# Substitutions in a minibinder against an RNase H domain

The target is an RNase H type-1 domain-containing protein from Companilactobacillus.

Target sequence: MIKLYTDAGLNSNLNLAATAYVIKYNDQTINRVQPQNPTDNHYLEFLALKLALDELLEHNWNSDILFIHSDSKILTDSIDKKYSKHYQTILDDILKQLTNFPSYFVKHIADKDNRSAHSLVHHELIKLRK

Starting binder: DSDVAFEALLALATALDIDSAITAFEEAFDQFEAAARNRGGDREERARNRRVFLQFAQLLKALMKRAR

Co-folded model of the target and the binder:
Amino acid sequence: MIKLYTDAGLNSNLNLAATAYVIKYNDQTINRVQPQNPTDNHYLEFLALKLALDELLEHNWNSDILFIHSDSKILTDSIDKKYSKHYQTILDDILKQLTNFPSYFVKHIADKDNRSAHSLVHHELIKLRK
Amino acid sequence: DSDVAFEALLALATALDIDSAITAFEEAFDQFEAAARNRGGDREERARNRRVFLQFAQLLKALMKRAR
């Protein structure tokens, strides 16, 4: 089972944004964080997942069940329904990527249960202020 | 280990809702993998466990589709 945790953050006052993901598979942990152009915070949550799937597929880490964890209800609902009123274009990209896995699940989790990804975003936003 | 697997199957079979079933599935997999590592599980055992969980994943996906 490939475990994926994603998060994104936006400081609209300082015009700063970041995406992060944590991949856990075969006793390995990969942490990624990237500064992003400031934009809609919900879109950034989709982008964090898309970037994580890009890396998984680039490394051919798609031969096992994928378990996606996000604290974004909009993201998790959109994947479950295969529909998003405002984010259908990036959702369609995500759904196409997910067809490369034998199976996947998406789970909405509380912020406190997403601490690894959340800390990466938080630290990056602090770093970007300087 | 067989007790962990039975509890996981029972939780999936008796899940009251989809979110509970997904949580039970993730927990069962984690417990199975931990037990296999503690026994020094070989390549064949790990592959068998993966195939079993892939079958349950497909069944759970089918149940989710009907519930939605």

All structures here are predicted, and the binding verdicts are computed from them rather than measured.

## I22K, E26F and F53L

Problem: Do I22K, E26F and F53L reduce the binder's predicted hold?

Solution: Yes, greatly, and no reliable pose emerges. On binder helix 2, I22 lay against target F67 and F105, while E26 formed salt bridges with target K3 and K107. F53, on helix 3, only grazed target I65. Burying a charge and losing the bridges could both hurt. The starting binder remains the best design so far.

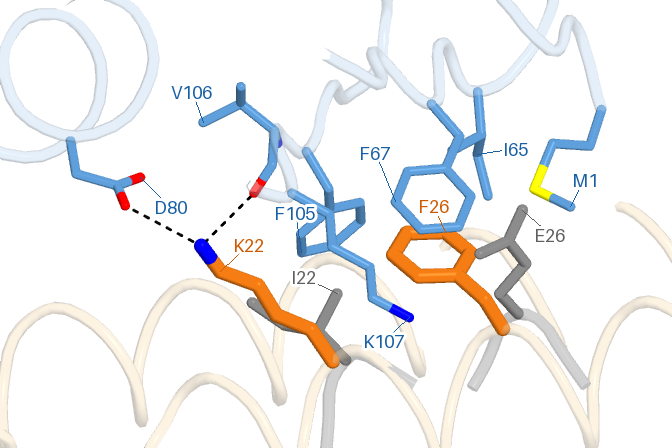
E26F and I22K near target F67, F105 and K107, with old side chains gray, new ones orange and target residues blue. Each close-up shows one of several predicted models, with close polar atoms joined by dashes; the text counts only contacts that most of the models share.

## E26F and R37S

Problem: Is the predicted effect of E26F with R37S enhancing, neutral or detrimental?

Solution: Strongly detrimental, leaving the pose uncertain. Phenylalanine cannot replace E26's salt bridges or its hydrogen bond to target H69, and serine gives up R37's bridge to target D27. Either loss may be responsible.

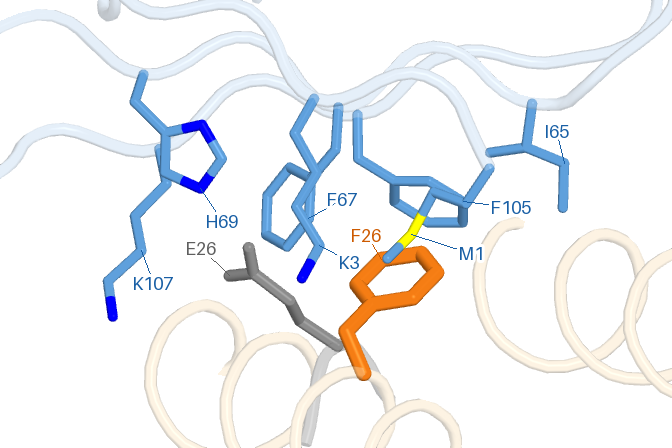
E26F near target K3, H69 and K107.

## D30G and K61Y

Problem: Would a D30G, K61Y variant lose grip in the model?

Solution: Yes, its grip loosens, with no dependable pose. D30 paired with target K3, and K61 hydrogen-bonded to the backbone of target Y104. Glycine removes a charge and may weaken the helix, while tyrosine may fit poorly.

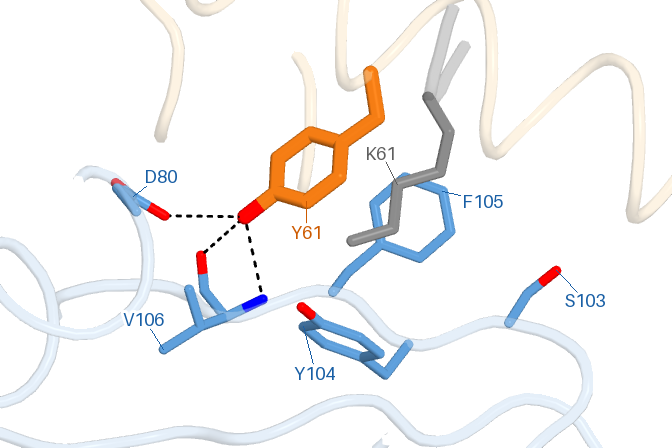
K61Y beside target Y104 and F105.

## F6L

Problem: Does F6L weaken the computed hold?

Solution: No, it is about the same. Neither side chain at this helix 1 position makes lasting contact with the target, and F6 stays.

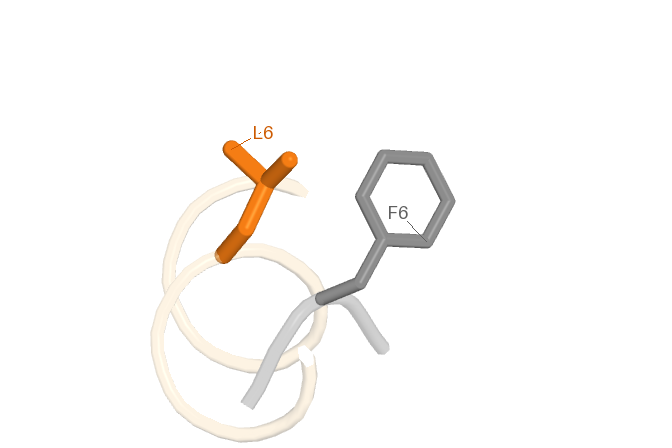
F6L, with no target residue close enough to draw.

## A57G

Problem: How should we classify A57G's effect on predicted affinity?

Solution: Neutral, so A57 stays. Its methyl group rests on target I65 and F105, which glycine merely brushes. New contacts from binder R50 and L54 to target D64 may compensate.

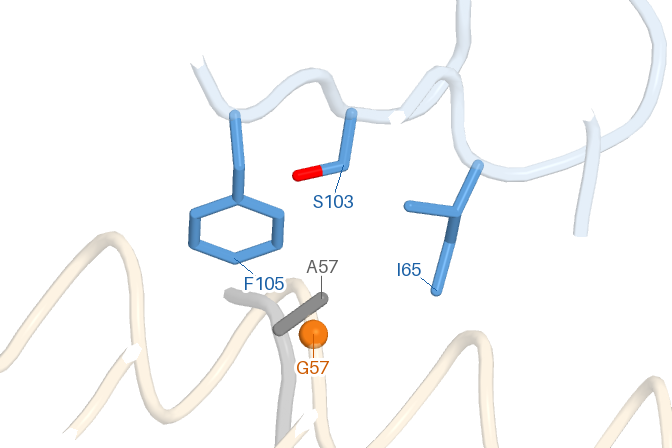
A57G near target I65, S103 and F105.

## I22M, E26V and R68K

Problem: Would I22M, E26V and R68K loosen the modelled grip?

Solution: Yes, severely, and no pose is convincing. Valine cannot pair with the target's lysines. Every design replacing E26 has fared badly, though never with that substitution alone. Here I22's packing and R68's hydrogen bond to the backbone of target D80 are also at stake.

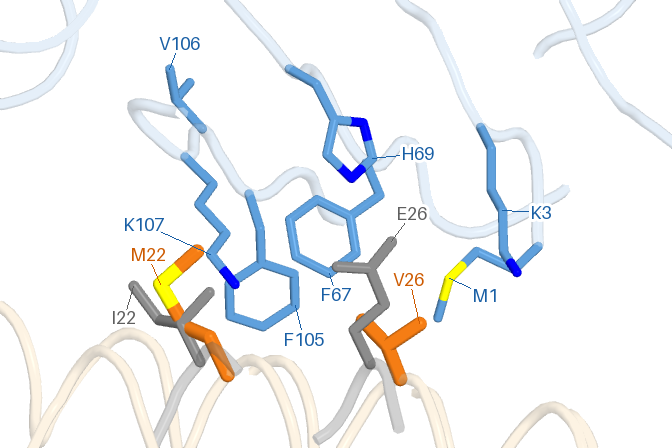
E26V and I22M near target K3, F67, F105 and K107.

## D30E

Problem: Does D30E reduce the predicted hold?

Solution: No, the hold becomes firmer. Glutamate keeps the salt bridge to target K3, and its extra methylene group probably supplies the reach for a new contact with target M1. Nearby packing shifts too, with binder F25 trading target M1 for F67. This becomes the best design so far.

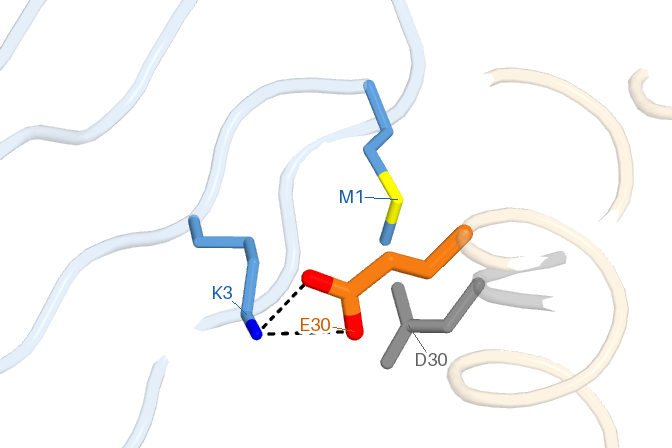
D30E beside target M1 and K3.

## F25H, E30P and R37P

Problem: Are F25H, E30P and R37P expected to enhance binding, leave it alone or harm it?

Solution: They are predicted to harm it greatly, and the pose is unresolved. Histidine is more polar than F25, which nestled against target I65, F67 and F105. The prolines remove salt bridges to target K3 and D27 and probably distort helix 2.

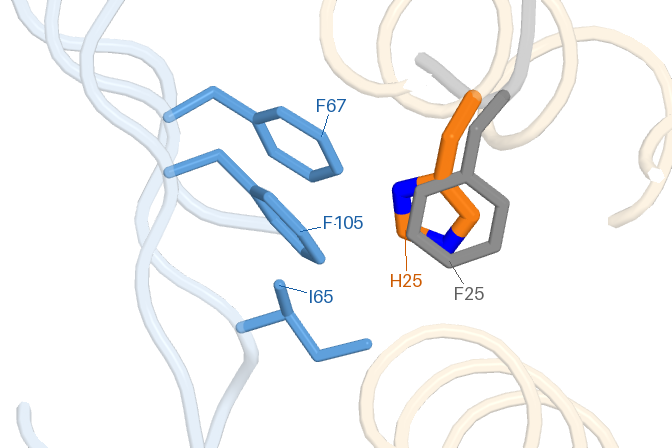
F25H, laid onto the earlier design's pose, near target I65, F67 and F105.

## L54F and R68Q

Problem: With L54F and R68Q, would the predicted grip slip?

Solution: No, it tightens. F54 retains leucine's contacts with target I65 and P102 and also reaches D64. Q68 exchanges a salt bridge with target D80 for a hydrogen bond to its backbone. The broader ring may help, but neither substitution is tested alone. Both carry forward.

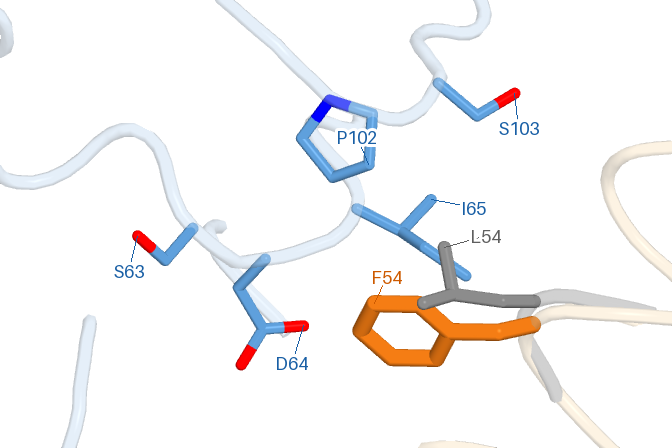
L54F near target D64, I65 and P102.

## E33Q

Problem: Does E33Q lessen the modelled hold?

Solution: Yes, so E33 stays. Both residues touch target M1 and hydrogen-bond to its backbone, and glutamine even removes a like-charge encounter with target D64. The contacts do not explain the decline.

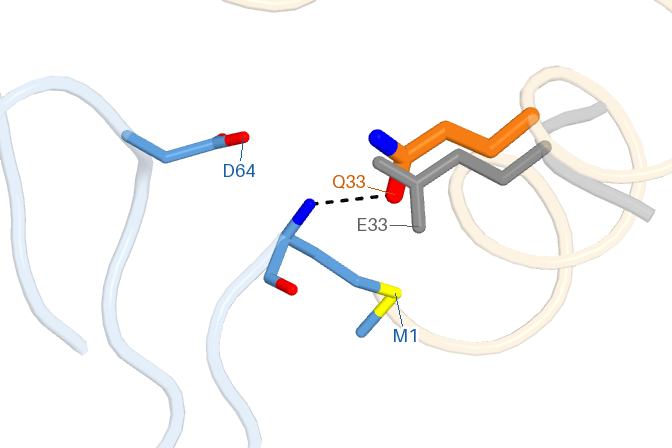
E33Q near target M1 and D64.

## L9I, K61Q and K65E

Problem: Are L9I, K61Q and K65E enhancing, neutral or detrimental in the prediction?

Solution: Enhancing, and all three enter the best design so far. Position 9 has no persistent target contact, and Q61 preserves lysine's contacts with target Y104 and F105. E65 forms a salt bridge with target K82 where K65 had no regular partner, a plausible but unisolated source of the gain.

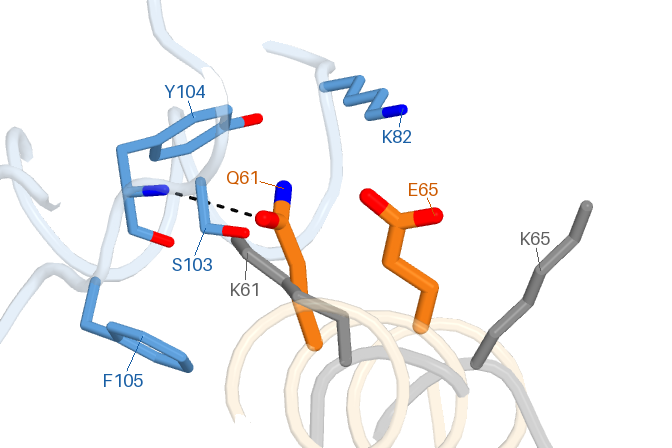
K61Q and K65E near target K82, Y104 and F105.

## F29Y, N38R and Q58A

Problem: Would F29Y, N38R and Q58A cost the binder any predicted grip?

Solution: No, it stays about the same, and none is kept. Y29 still covers target M1, I65 and F67, and adds a hydrogen bond to D64. Positions 38 and 58 have little or no target contact.

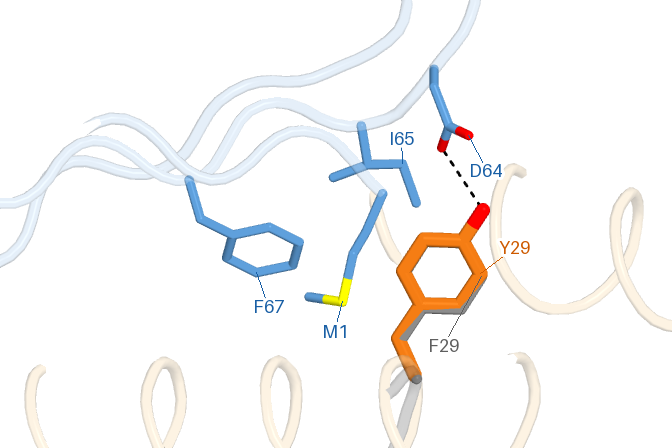
F29Y near target M1, D64, I65 and F67.

## I22H, E33K and F54W

Problem: Do I22H, E33K and F54W reduce the computed hold?

Solution: Yes, sharply, with no trustworthy pose. Histidine may suit target F105 less than isoleucine does, lysine reverses the charge beside target M1, and tryptophan may crowd target I65 and P102. Their effects cannot be separated.

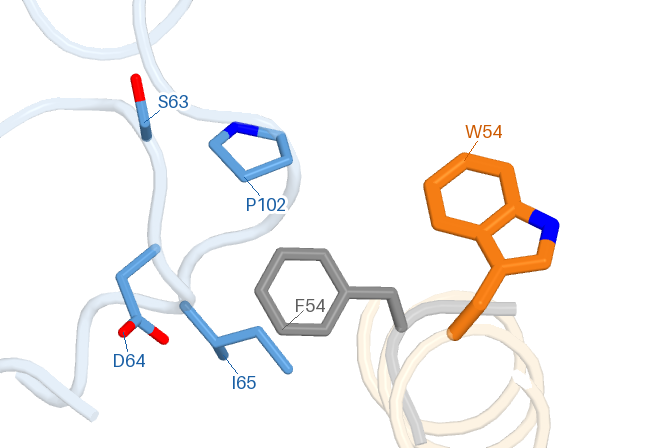
F54W, laid onto the earlier design's pose, near target D64, I65 and P102.

## G40E and A57G

Problem: How do G40E and A57G rate for predicted affinity?

Solution: Neutral, and neither is adopted. Loop position 40 forms no lasting target contact. G57 gives up packing against target I65 and F105, perhaps offset by binder Q61 settling against target S103.

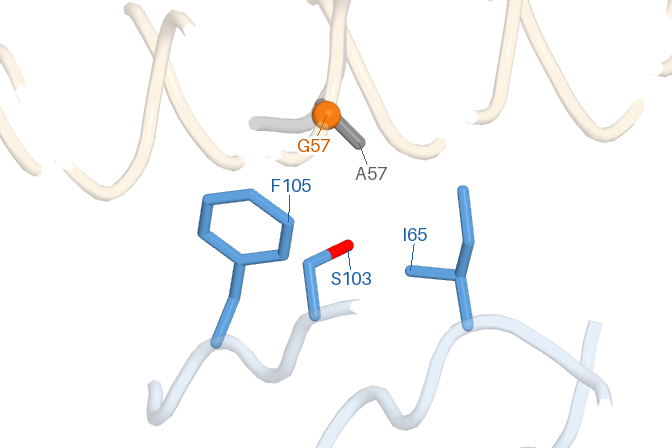
A57G near target I65, S103 and F105.

## F29Y and A47R

Problem: Would an F29Y, A47R variant lose modelled grip?

Solution: No, it is essentially unchanged, so both are set aside. Y29 again hydrogen-bonds to target D64, position 47 finds no steady partner, and binder R37 loses its packing against target D27.

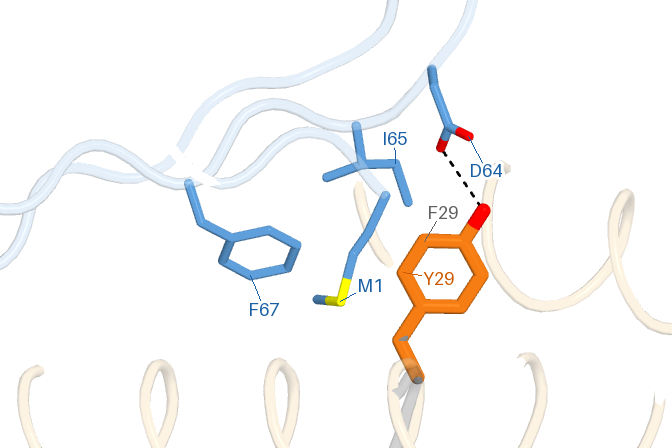
F29Y near target M1, D64, I65 and F67.

## F29Y and M64I

Problem: Do F29Y and M64I weaken the predicted hold?

Solution: No, it strengthens, and both join the best design so far. Y29 bonds to target D64, while I64 replaces methionine against target F105. Since F29Y brought no gain with other companions, the stiffer, branched isoleucine may be what matters, though it is never tested alone.

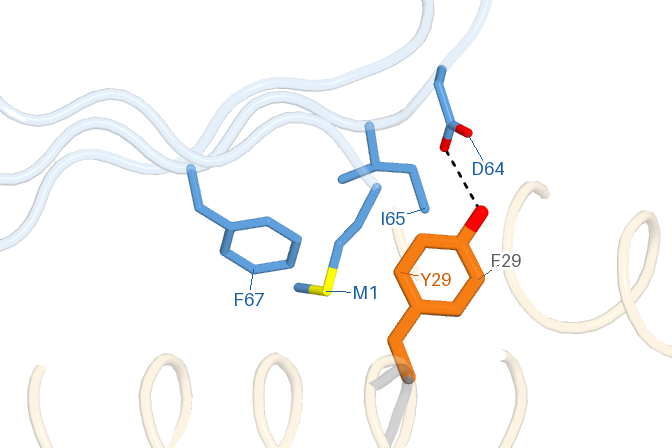
F29Y near target M1, D64, I65 and F67.

## S2L and A57G

Problem: Is the computed effect of S2L with A57G enhancing, neutral or detrimental?

Solution: Neutral, and neither is retained. Position 2 makes no consistent target contact. G57 again packs less, while binder Q58 shifts its hydrogen bond from target S103 to the backbone of P102. The methyl group seems dispensable.

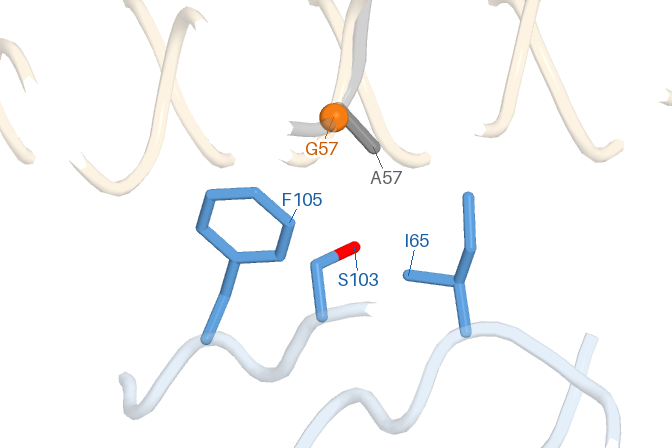
A57G near target I65, S103 and F105.

## Q58A

Problem: Would Q58A loosen the predicted grip?

Solution: No, it barely changes, and Q58 stays. This position bonds to target S103 through its own backbone, which alanine can do too.

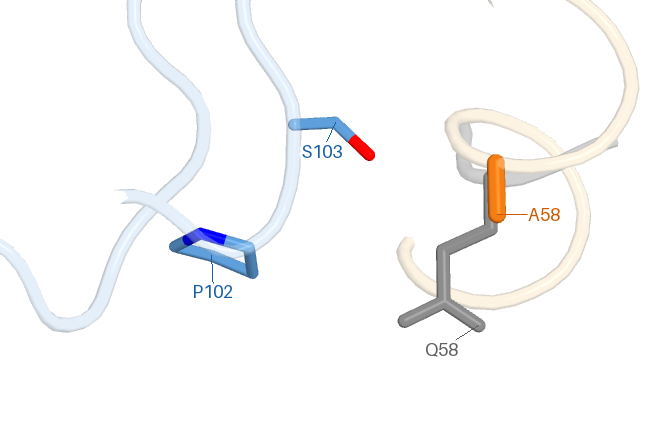
Q58A beside target P102 and S103.

## A57E and Q68E

Problem: Do A57E and Q68E reduce the modelled hold?

Solution: Yes, greatly. E57 puts a charge against nonpolar target I65 and loses contact with F105. E68 places a negative charge near target D80, where glutamine packed. Binder R50 and F54 also lose contacts with target D64. Burial and repulsion may both contribute, and neither substitution is kept.

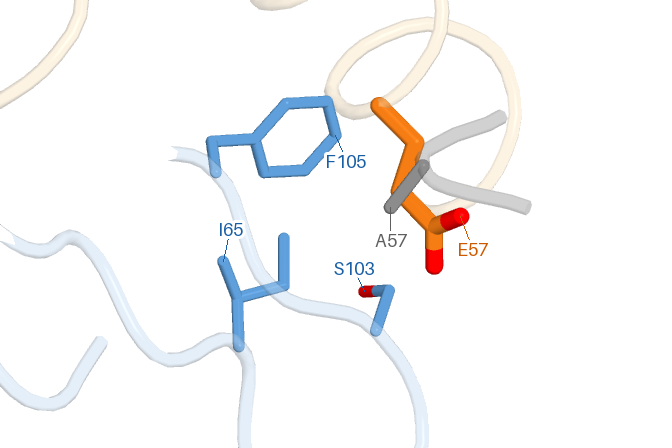
A57E near target I65, S103 and F105.

## What this target wants from a binder

The best design overall carries L9I, F29Y, D30E, L54F, K61Q, M64I, K65E and R68Q. It is predicted to bind far better than the start, with a confidently modelled interface.

Final binder: DSDVAFEAILALATALDIDSAITAFEEAYEQFEAAARNRGGDREERARNRRVFFQFAQLLQALIERAQ

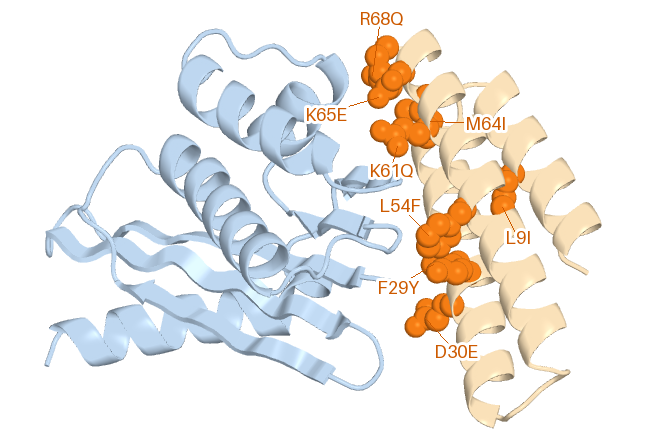
The final complex, with the target pale blue, the binder pale orange and substituted side chains as orange spheres.

The predictions favor a nonpolar face on helices 2 and 3 covering target M1, I65, F67, P102 and F105. The binder supplies it with aromatic rings at 25, 29 and 54, aliphatic side chains at 22, 60 and 64, and a small residue at 57.

Around that face, they favor complementary charges: binder E26, E30 and E65 meet target K107, K3 and K82, while binder R37 and R50 meet target D27 and D64. Glutamate is preferred to aspartate at 30 and to glutamine at 33. Binder Q61 provides a hydrogen bond to the backbone of target Y104.

Designs predicted to bind much worse replace E26, put prolines in helix 2, bring polar or charged groups onto the nonpolar face, or set an acid beside target D80. Each warning comes from combined substitutions, so it is an inference about any single position.